Q: The target is a DUF306 domain-containing protein from Pseudomonadota: MQNLLRADNIFAAICFFACTNICEAKGMSTIWYSELSLGGIHHGDSKKIVSEKLGSPDRQDDLRQNKAPRMIYPGLTVWLGENGGSVVFLRSADAKYCTPSDICPGMSFERAKETYTSMKISTRDGDRLSAYFGSPLSFKLIFEVENDRVVAIGAGYLASFDVRPK

The starting minibinder is: MSKKFKQDLEYILEGNKLTITVPDIDEDIPLEEIMEDTIEFVKEKFKGKLEVEKITIYLFPSYKMAYLEVKVKKKK

Predicted structure:
Amino acid sequence: MQNLLRADNIFAAICFFACTNICEAKGMSTIWYSELSLGGIHHGDSKKIVSEKLGSPDRQDDLRQNKAPRMIYPGLTVWLGENGGSVVFLRSADAKYCTPSDICPGMSFERAKETYTSMKISTRDGDRLSAYFGSPLSFKLIFEVENDRVVAIGAGYLASFDVRPK
Amino acid sequence: MSKKFKQDLEYILEGNKLTITVPDIDEDIPLEEIMEDTIEFVKEKFKGKLEVEKITIYLFPSYKMAYLEVKVKKKK
């Protein structure tokens, strides 16, 4: 029975906290579309919705300035699609902007791996690594990691833009 | 003017479609600068025999890289 103490320890923790949901698995093995969010901003949100939720950005870039369309907030960058219509990618470097499963910049990478159980390492360079949860060529969460700590989280799908020589 | 792409970029040419992988790209880089660097890369690699008609730039912000799909045609 003692070798089942992980379950017993979890049940003991439940008794002490009364409202914990430790018995409910919080691990996610397959990405849901609703997980493509940081700080309540979702993939597919319109520029108007982003502004309604976060107010005016510190800076906006667009194609008229020969730049990829973005709304830039302190600690959160929002990439918009080619026509500037909707969110295609988000990057958070601030603990204010977390995933729907409450993984935030500043947390341990181990905590992120416990929550997103099918994560894969995409690059490693010494104490720095990048990992993803989801598809390597489609929708995913991306964890930028230094010294086993999440320093930034990306969410969404790649941004693409057509340019033509004159 | 814009900084030249590294000469050893990975690329694949299939018919009129040239695919280039560009690592270490600044997310703030102007799209026109990417275009100009691509045009110069194609000019040097193919000795001026190919002309760039369109570039589709795929940005990977968390990886700080770009993937370029370049439509080319023969200049002559």
């Amino acid at each position: 029975m003692q070798n089942l103490l992980r379950a017993d320890n979890i049940f003991a923790a439940i008794c002490f906290f009364a409202c914990t949901n430790i018995c409910e698995a919080k691990g996610m093995s397959t990405i849901w579309y609703s997980e493509l969010s940081l700080g309540g901003i979702h993939h597919g949100d319109s520029k108007k919705i982003v502004s309604e939720k976060l107010g005016s950005p510190d800076r906006q870039d667009d194609l008229r300035q020969n730049k990829a369309p973005r709304m830039i907030y302190p600690g959160l960058t929002v990439w918009l699609g080619e026509n500037g219509g909707s969110v295609v990618f988000l990057r958070s470097a601030d603990a204010k902007y977390c995933t729907p499963s409450d993984i935030c910049p500043g947390m341990s990478f181990e905590r992120a791996k416990e929550t997103y159980t099918s994560m894969k390492i995409s690059t490693r360079d010494g104490d720095r690594l990048s990992a993803y949860f989801g598809s390597p060529l489609s929708f995913k969460l991306i964890f930028e990691v230094e010294n086993d700590r999440v320093v930034a989280i990306g969410a969404g799908y790649l941004a693409s833009f057509d340019v033509r020589p004159k | 003017m814009s900084k030249k792409f590294k000469q050893d970029l990975e690329y694949i040419l299939e018919g009129n479609k040239l695919t280039i992988t560009v690592p270490d790209i600044d997310e703030d880089i102007p799209l026109e600068e990417i275009m100009e660097d691509t045009i110069e890369f194609v000019k040097e690699k193919f000795k001026g025999k190919l002309e760039v008609e369109k570039i589709t730039i795929y940005l990977f912000p968390s990886y700080k890289m770009a993937y370029l799909e370049v439509k080319v045609k023969k200049k002559k």

A: All structures and binding effects here are computed estimates, untested by experiment.

Q: Do the binder loop edits D to N at position 8 and S to M at 62 affect binding at all?

A: The start has no reliable pose to read contacts from, but yes, predicted binding strengthens greatly. M62 nestles against target F89, R91, I142, E144, A152, I153 and G154, while N8 makes no lasting contact. Burying a flexible, nonpolar side chain plausibly helps, though neither edit is isolated. This mutant becomes the template, the base for further edits.

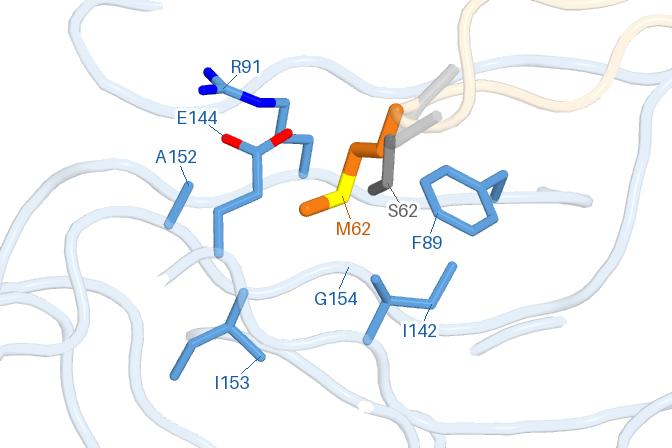
S to M at 62 (old side chain gray, new orange) is shown with target residues in blue, including F89, R91 and I142. Dashes in these pictures mark polar contacts in a single prediction; the text goes by what most predictions agree on, which may be fewer bonds.

Q: Would L to Q at helix position 31, with V to R at 52 and L to F at 59 in the third strand, change binding?

A: L31 touches target N66, K67 and F161; V52 meets target P165; L59 meets target A159 and F161. Yes, predicted binding is far weaker, so the template stays. No dependable pose remains, perhaps because nonpolar packing is disrupted.

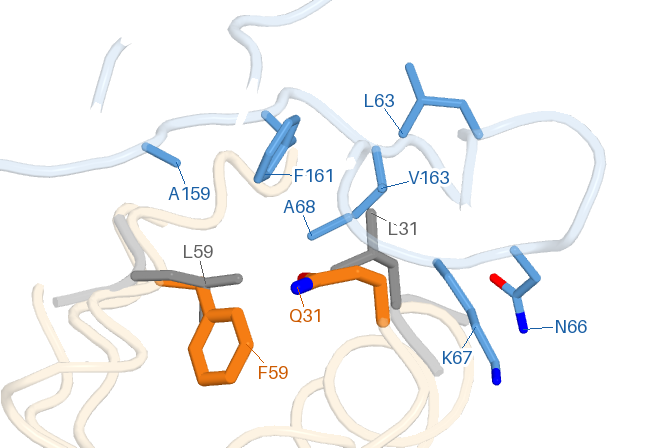
L to Q at 31 and L to F at 59 are overlaid on the earlier pose, near target N66 and F161.

Q: Suppose the loops take P to E at 30 and Y to E at 63. Is that an upgrade?

A: P30 grazes target N66, and Y63 rests on target K140 and I142. No, it is a predicted downgrade. E30 hydrogen-bonds to target N66 and E63 forms a salt bridge with target K140, but these may not repay lost packing on target I142 and Y157.

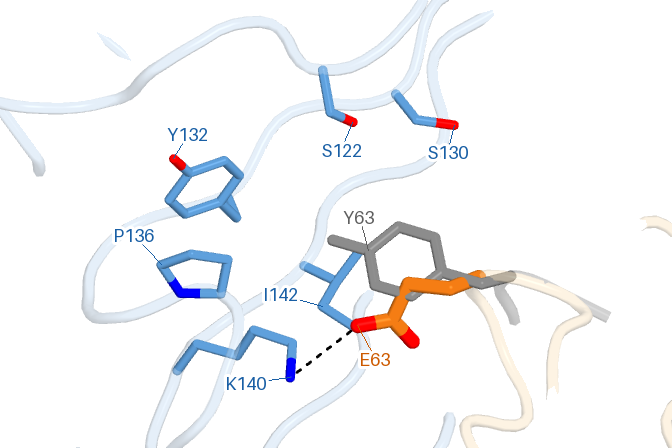
Y to E at 63 is shown near target K140 and I142.

Q: Does Y to E at 63 do anything alongside K to R at strand position 64?

A: Y63 lies against target K140 and I142; K64 has no steady partner. Yes, modeled binding weakens sharply. E63 keeps both neighbors, forming a salt bridge with the lysine, and R64 stays free. Binder E27 gains salt bridges, but lost packing on target F161 and Y157 may matter more.

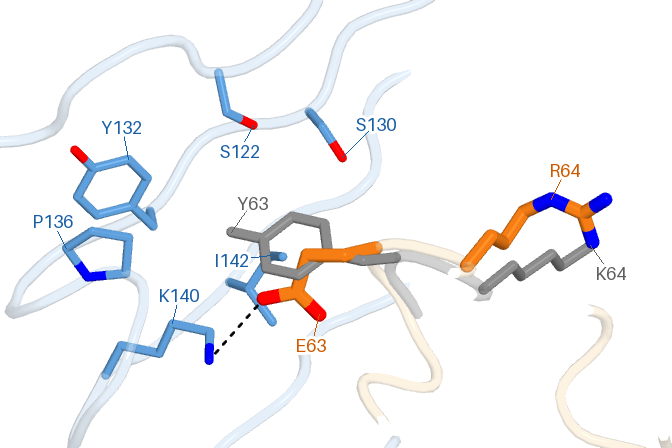
Y to E at 63 and K to R at 64 appear with target K140 and I142.

Q: Would L to M at 59 and M to E at 62 leave binding any different?

A: L59 pairs backbones with target A159 and touches target F161; M62 covers the patch around target F89. Yes, it is predicted to be much weaker. M59 shifts to target L158, while E62 pairs with target K140 and covers less of the patch, which probably resists burying a charge.

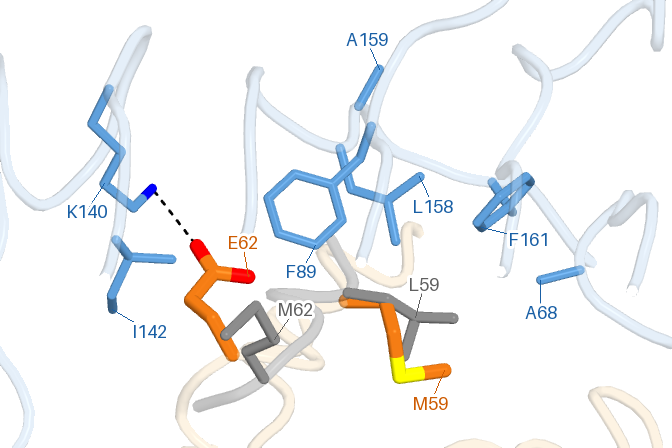
M to E at 62 and L to M at 59 appear with target F89, K140 and L158.

Q: Would E to I at helix position 33 and I to L at strand position 57 be an upgrade?

A: E33 has no stable contact; I57 bonds to target F161's backbone and touches target V163. No, the prediction is a downgrade. I33 stays free and L57 adds packing on target F161, but binder L59 and K54 lose packing, suggesting that the new shape unsettles its neighbors.

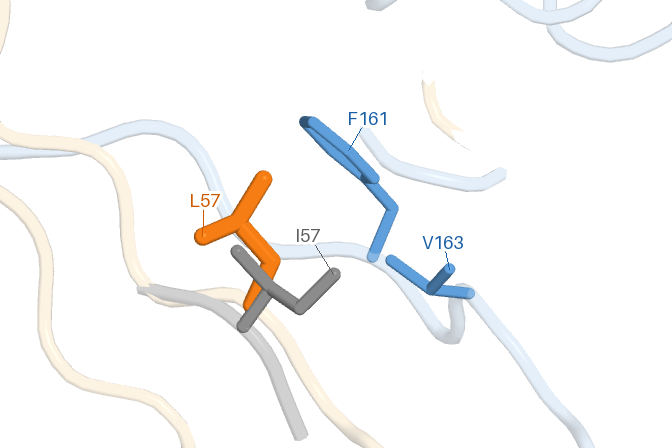
I to L at 57 is shown beside target F161 and V163.

Q: Do E to W at 27, L to W at 31 and P to K at 61 affect binding?

A: Loop residues E27 and P61 touch target W79, with P61 also reaching target F89; L31 meets target N66, K67 and F161. Yes, predicted binding falls steeply, leaving no reliable pose. Added bulk or charge may be hard to accommodate.

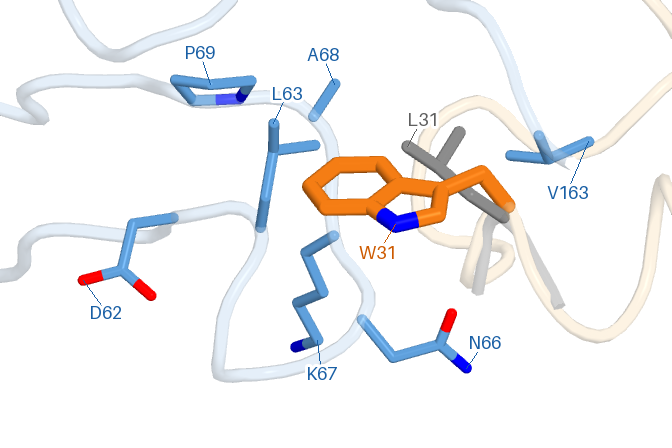
L to W at 31 is overlaid on the earlier pose, near target L63, N66 and K67.

Q: Would a mutant with D to S at loop position 28, M to T at helix position 35 and I to L at strand position 55 bind differently?

A: D28 forms salt bridges with target R59 and R70; M35 and I55 both touch target V163. Yes, it is expected to bind far more weakly. Its placement is uncertain, possibly from losing both charge pairing and packing.

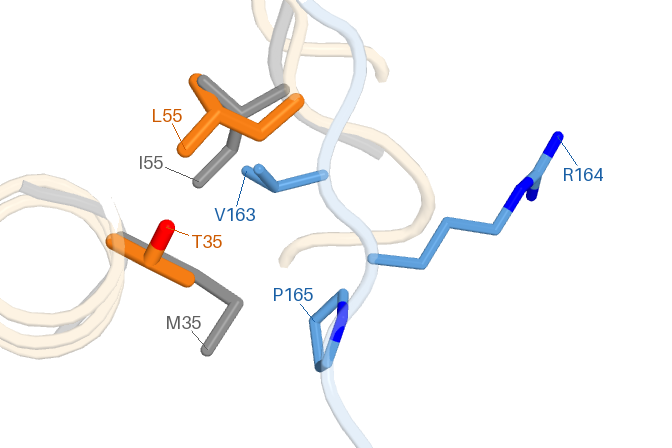
I to L at 55 and M to T at 35 are overlaid on the earlier pose, near target V163, R164 and P165.

Q: Suppose the edits are Q to K at loop position 7, E to D at helix position 32 and I to V at 57. An upgrade?

A: Q7 has no steady partner, E32 makes a backbone hydrogen bond with target N66, and I57 meets target F161 and V163. Yes, a predicted upgrade, and this becomes the template. K7 stays free, D32 adds a hydrogen bond and packing with target N66, and V57 keeps its backbone bond while leaning on target F161. Binder L31 now reaches target L63 and V163. Shorter side chains may seat the helix better despite some lost packing elsewhere, but no edit is isolated.

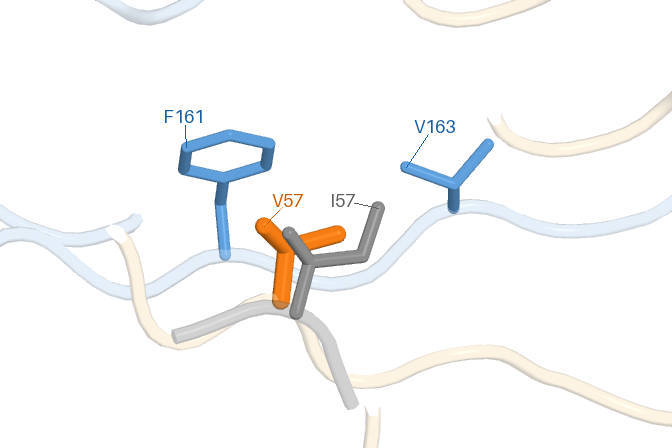
I to V at 57 is shown beside target F161 and V163.

Q: Do the strand edits V to Y at 52 and T to Y at 56 do anything?

A: V52 brushes target P165, and T56 hydrogen-bonds to target D162. Yes, they greatly weaken predicted binding. No clear pose emerges; the rings may crowd the paired strands.

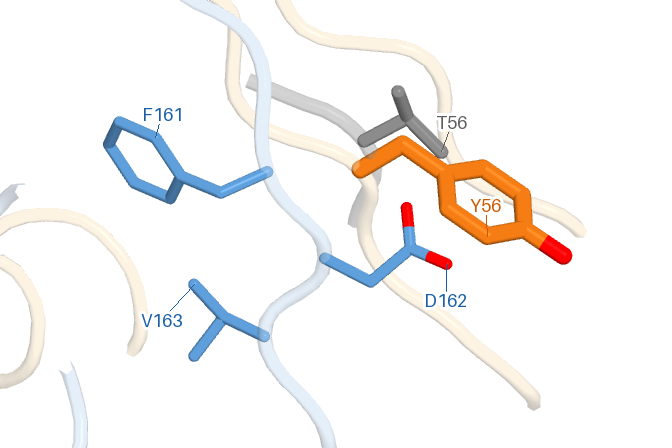
T to Y at 56 is overlaid on the earlier pose, near target D162.

Q: Would P to T at 30 and D to E at 32 change binding?

A: P30 skims target N66, which D32 hydrogen-bonds to. Yes, modeled binding is far weaker, without a settled pose. Earlier designs hold a pose with E32, even without P30, so the cause is unclear.

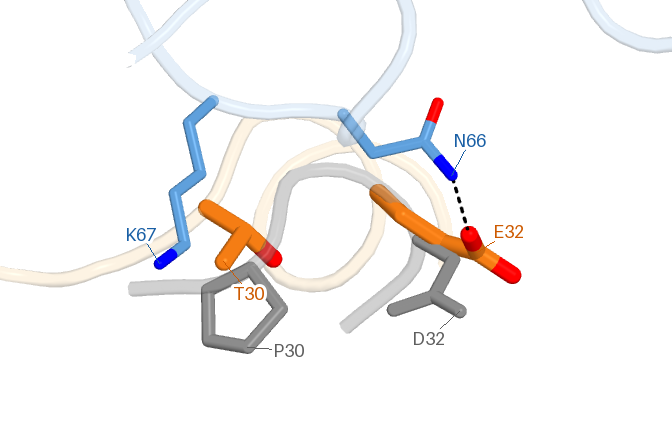
D to E at 32 and P to T at 30 appear with target N66 and K67.

Q: Suppose those two edits come with M to A at 35. Is that an upgrade?

A: Besides the pair's contacts with target N66, M35 lies along target V163, R164 and P165. No, it is a large predicted downgrade from the template. The pose is again unresolved, so alanine's own effect is unknown.

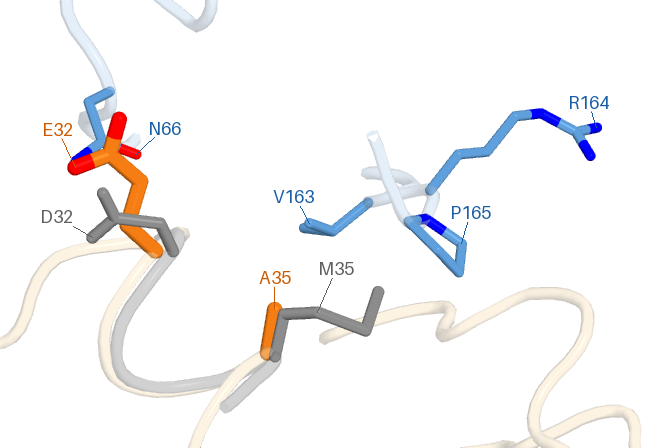
M to A at 35 and D to E at 32 are overlaid on the earlier pose, near target N66 and V163.

Q: Do P to M at 61 and M to N at 62 matter?

A: P61 touches target W79 and F89, and M62 fills the adjoining patch. Yes, predicted binding drops sharply. M61 keeps proline's partners, but N62 reaches only target I142, probably being too short and polar.

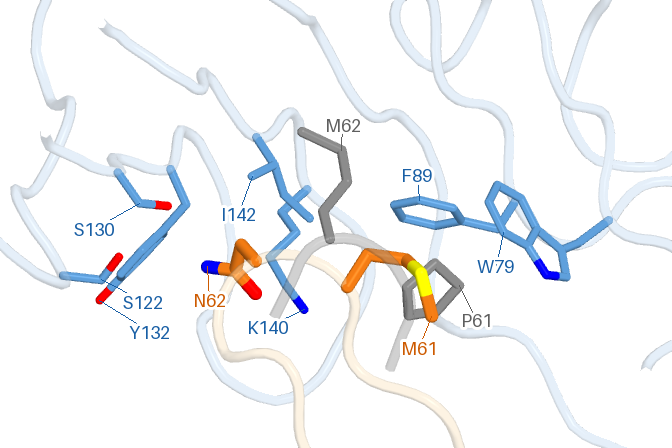
M to N at 62 and P to M at 61 appear with target W79, F89 and I142.

Q: Would V to T at 57, Y to F at 58 and L to E at 59 alter binding?

A: V57 and L59 pair backbones with target F161 and A159, while Y58 touches target L158 and S160. Yes, computed binding is much weaker. In a different pose, T57 bonds to target N66 and A68, F58 sits around target W79, and E59 pairs with target K67. Added polarity may disfavor the original strand pairing.

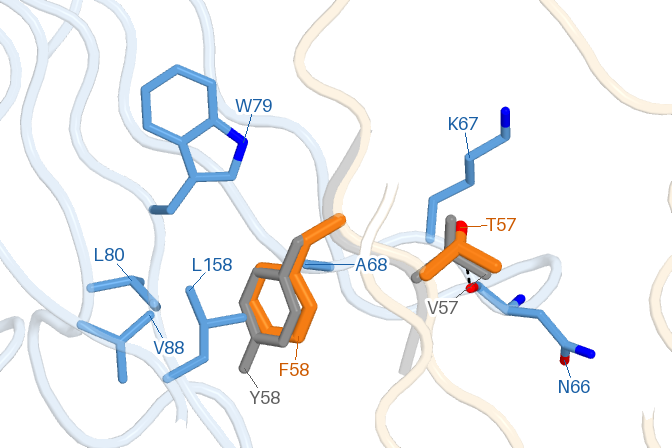
Y to F at 58 and V to T at 57 appear near target N66, A68 and W79, with the old binder overlaid on the new pose.

Q: Would L to K at 31, L to I at 59 and P to A at 61 be an upgrade?

A: L31 nestles among target L63, N66, K67, F161 and V163; L59 and P61 touch target W79. No, a large downgrade is predicted, with no trustworthy pose. Lysine may suit leucine's largely nonpolar site poorly.

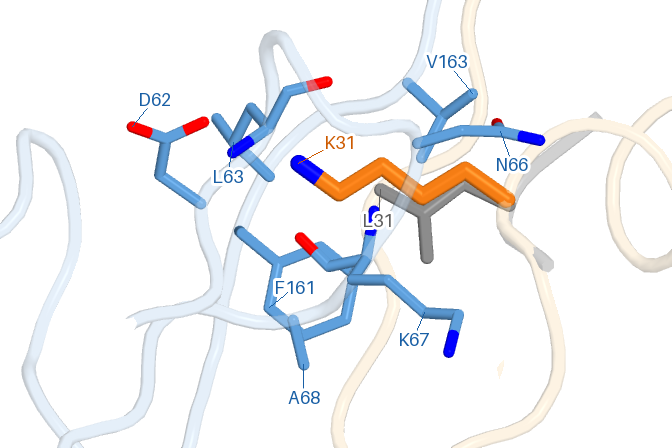
L to K at 31 is overlaid on the earlier pose, near target L63, F161 and V163.

Q: Do D to Y at 28, L to N at 31 and T to Y at 56 have any effect?

A: D28 pairs with target R70, L31 fills that same site, and T56 bonds to target D162. Yes, predicted binding weakens greatly. The pose is undefined, plausibly because all three interactions suffer.

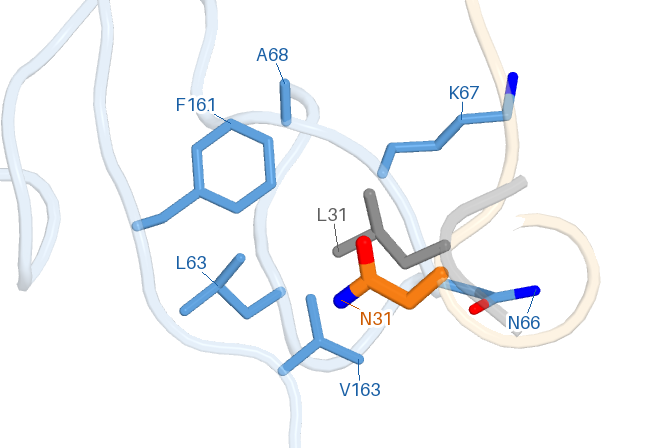
L to N at 31 is overlaid on the earlier pose, near target L63, N66 and F161.

Q: Would D to R at 32, V to T at 52 and I to W at 55 make a difference?

A: D32 bonds to target N66, V52 grazes target P165, and I55 pairs backbones with target V163. Yes, expected binding is far weaker, with no convincing pose. Arginine and tryptophan may be too large here.

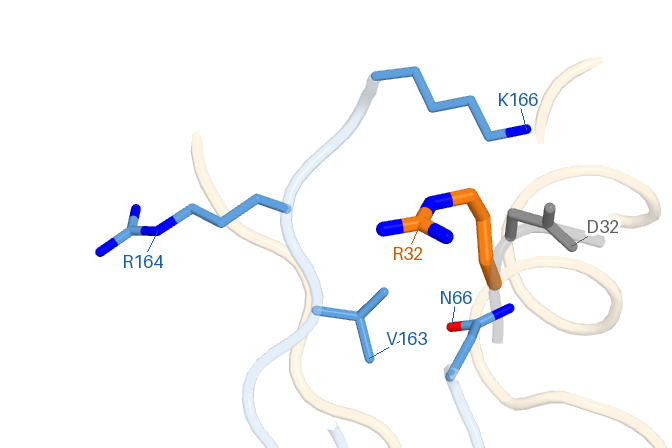
D to R at 32 is shown with target N66 and R164.

Q: Which design is best overall?

A: The predictions favor the template carrying K7, N8, D32, V57 and M62, far ahead of the start and with a confidently modeled interface: MSKKFKKNLEYILEGNKLTITVPDIDEDIPLDEIMEDTIEFVKEKFKGKLEVEKITVYLFPMYKMAYLEVKVKKKK

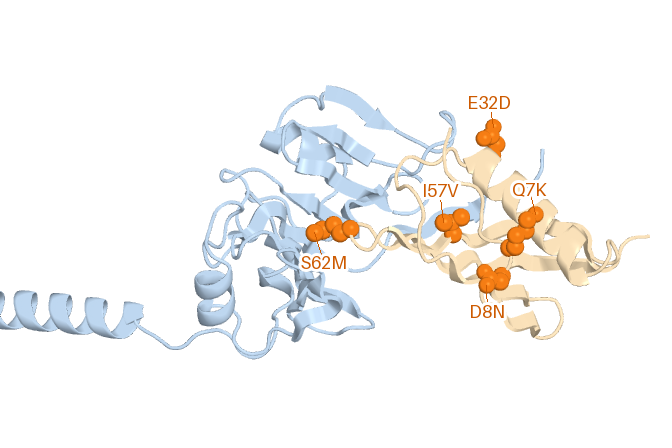
The final complex shows the target in pale blue and the binder in pale orange, with changed side chains as orange spheres.

Q: What does this target want from a binder?

A: The predictions favor a strand whose positions 55, 57 and 59 pair backbones with target V163, F161 and A159 and carry modest nonpolar side chains. They also favor long, nonpolar M62 in the patch around target F89 and I142, with binder L31 and M35 packing from the helix and Y58, F60, P61 and Y63 extending the contact. Short polar side chains suit binder D28, D32 and T56, which meet target R70, N66 and D162 respectively.

They disfavor polar or bulky replacements at 31, polar ones at 62, extra bulk along the strand, and trading packing for salt bridges. Because every mutant combines edits, these single-position preferences remain inferences.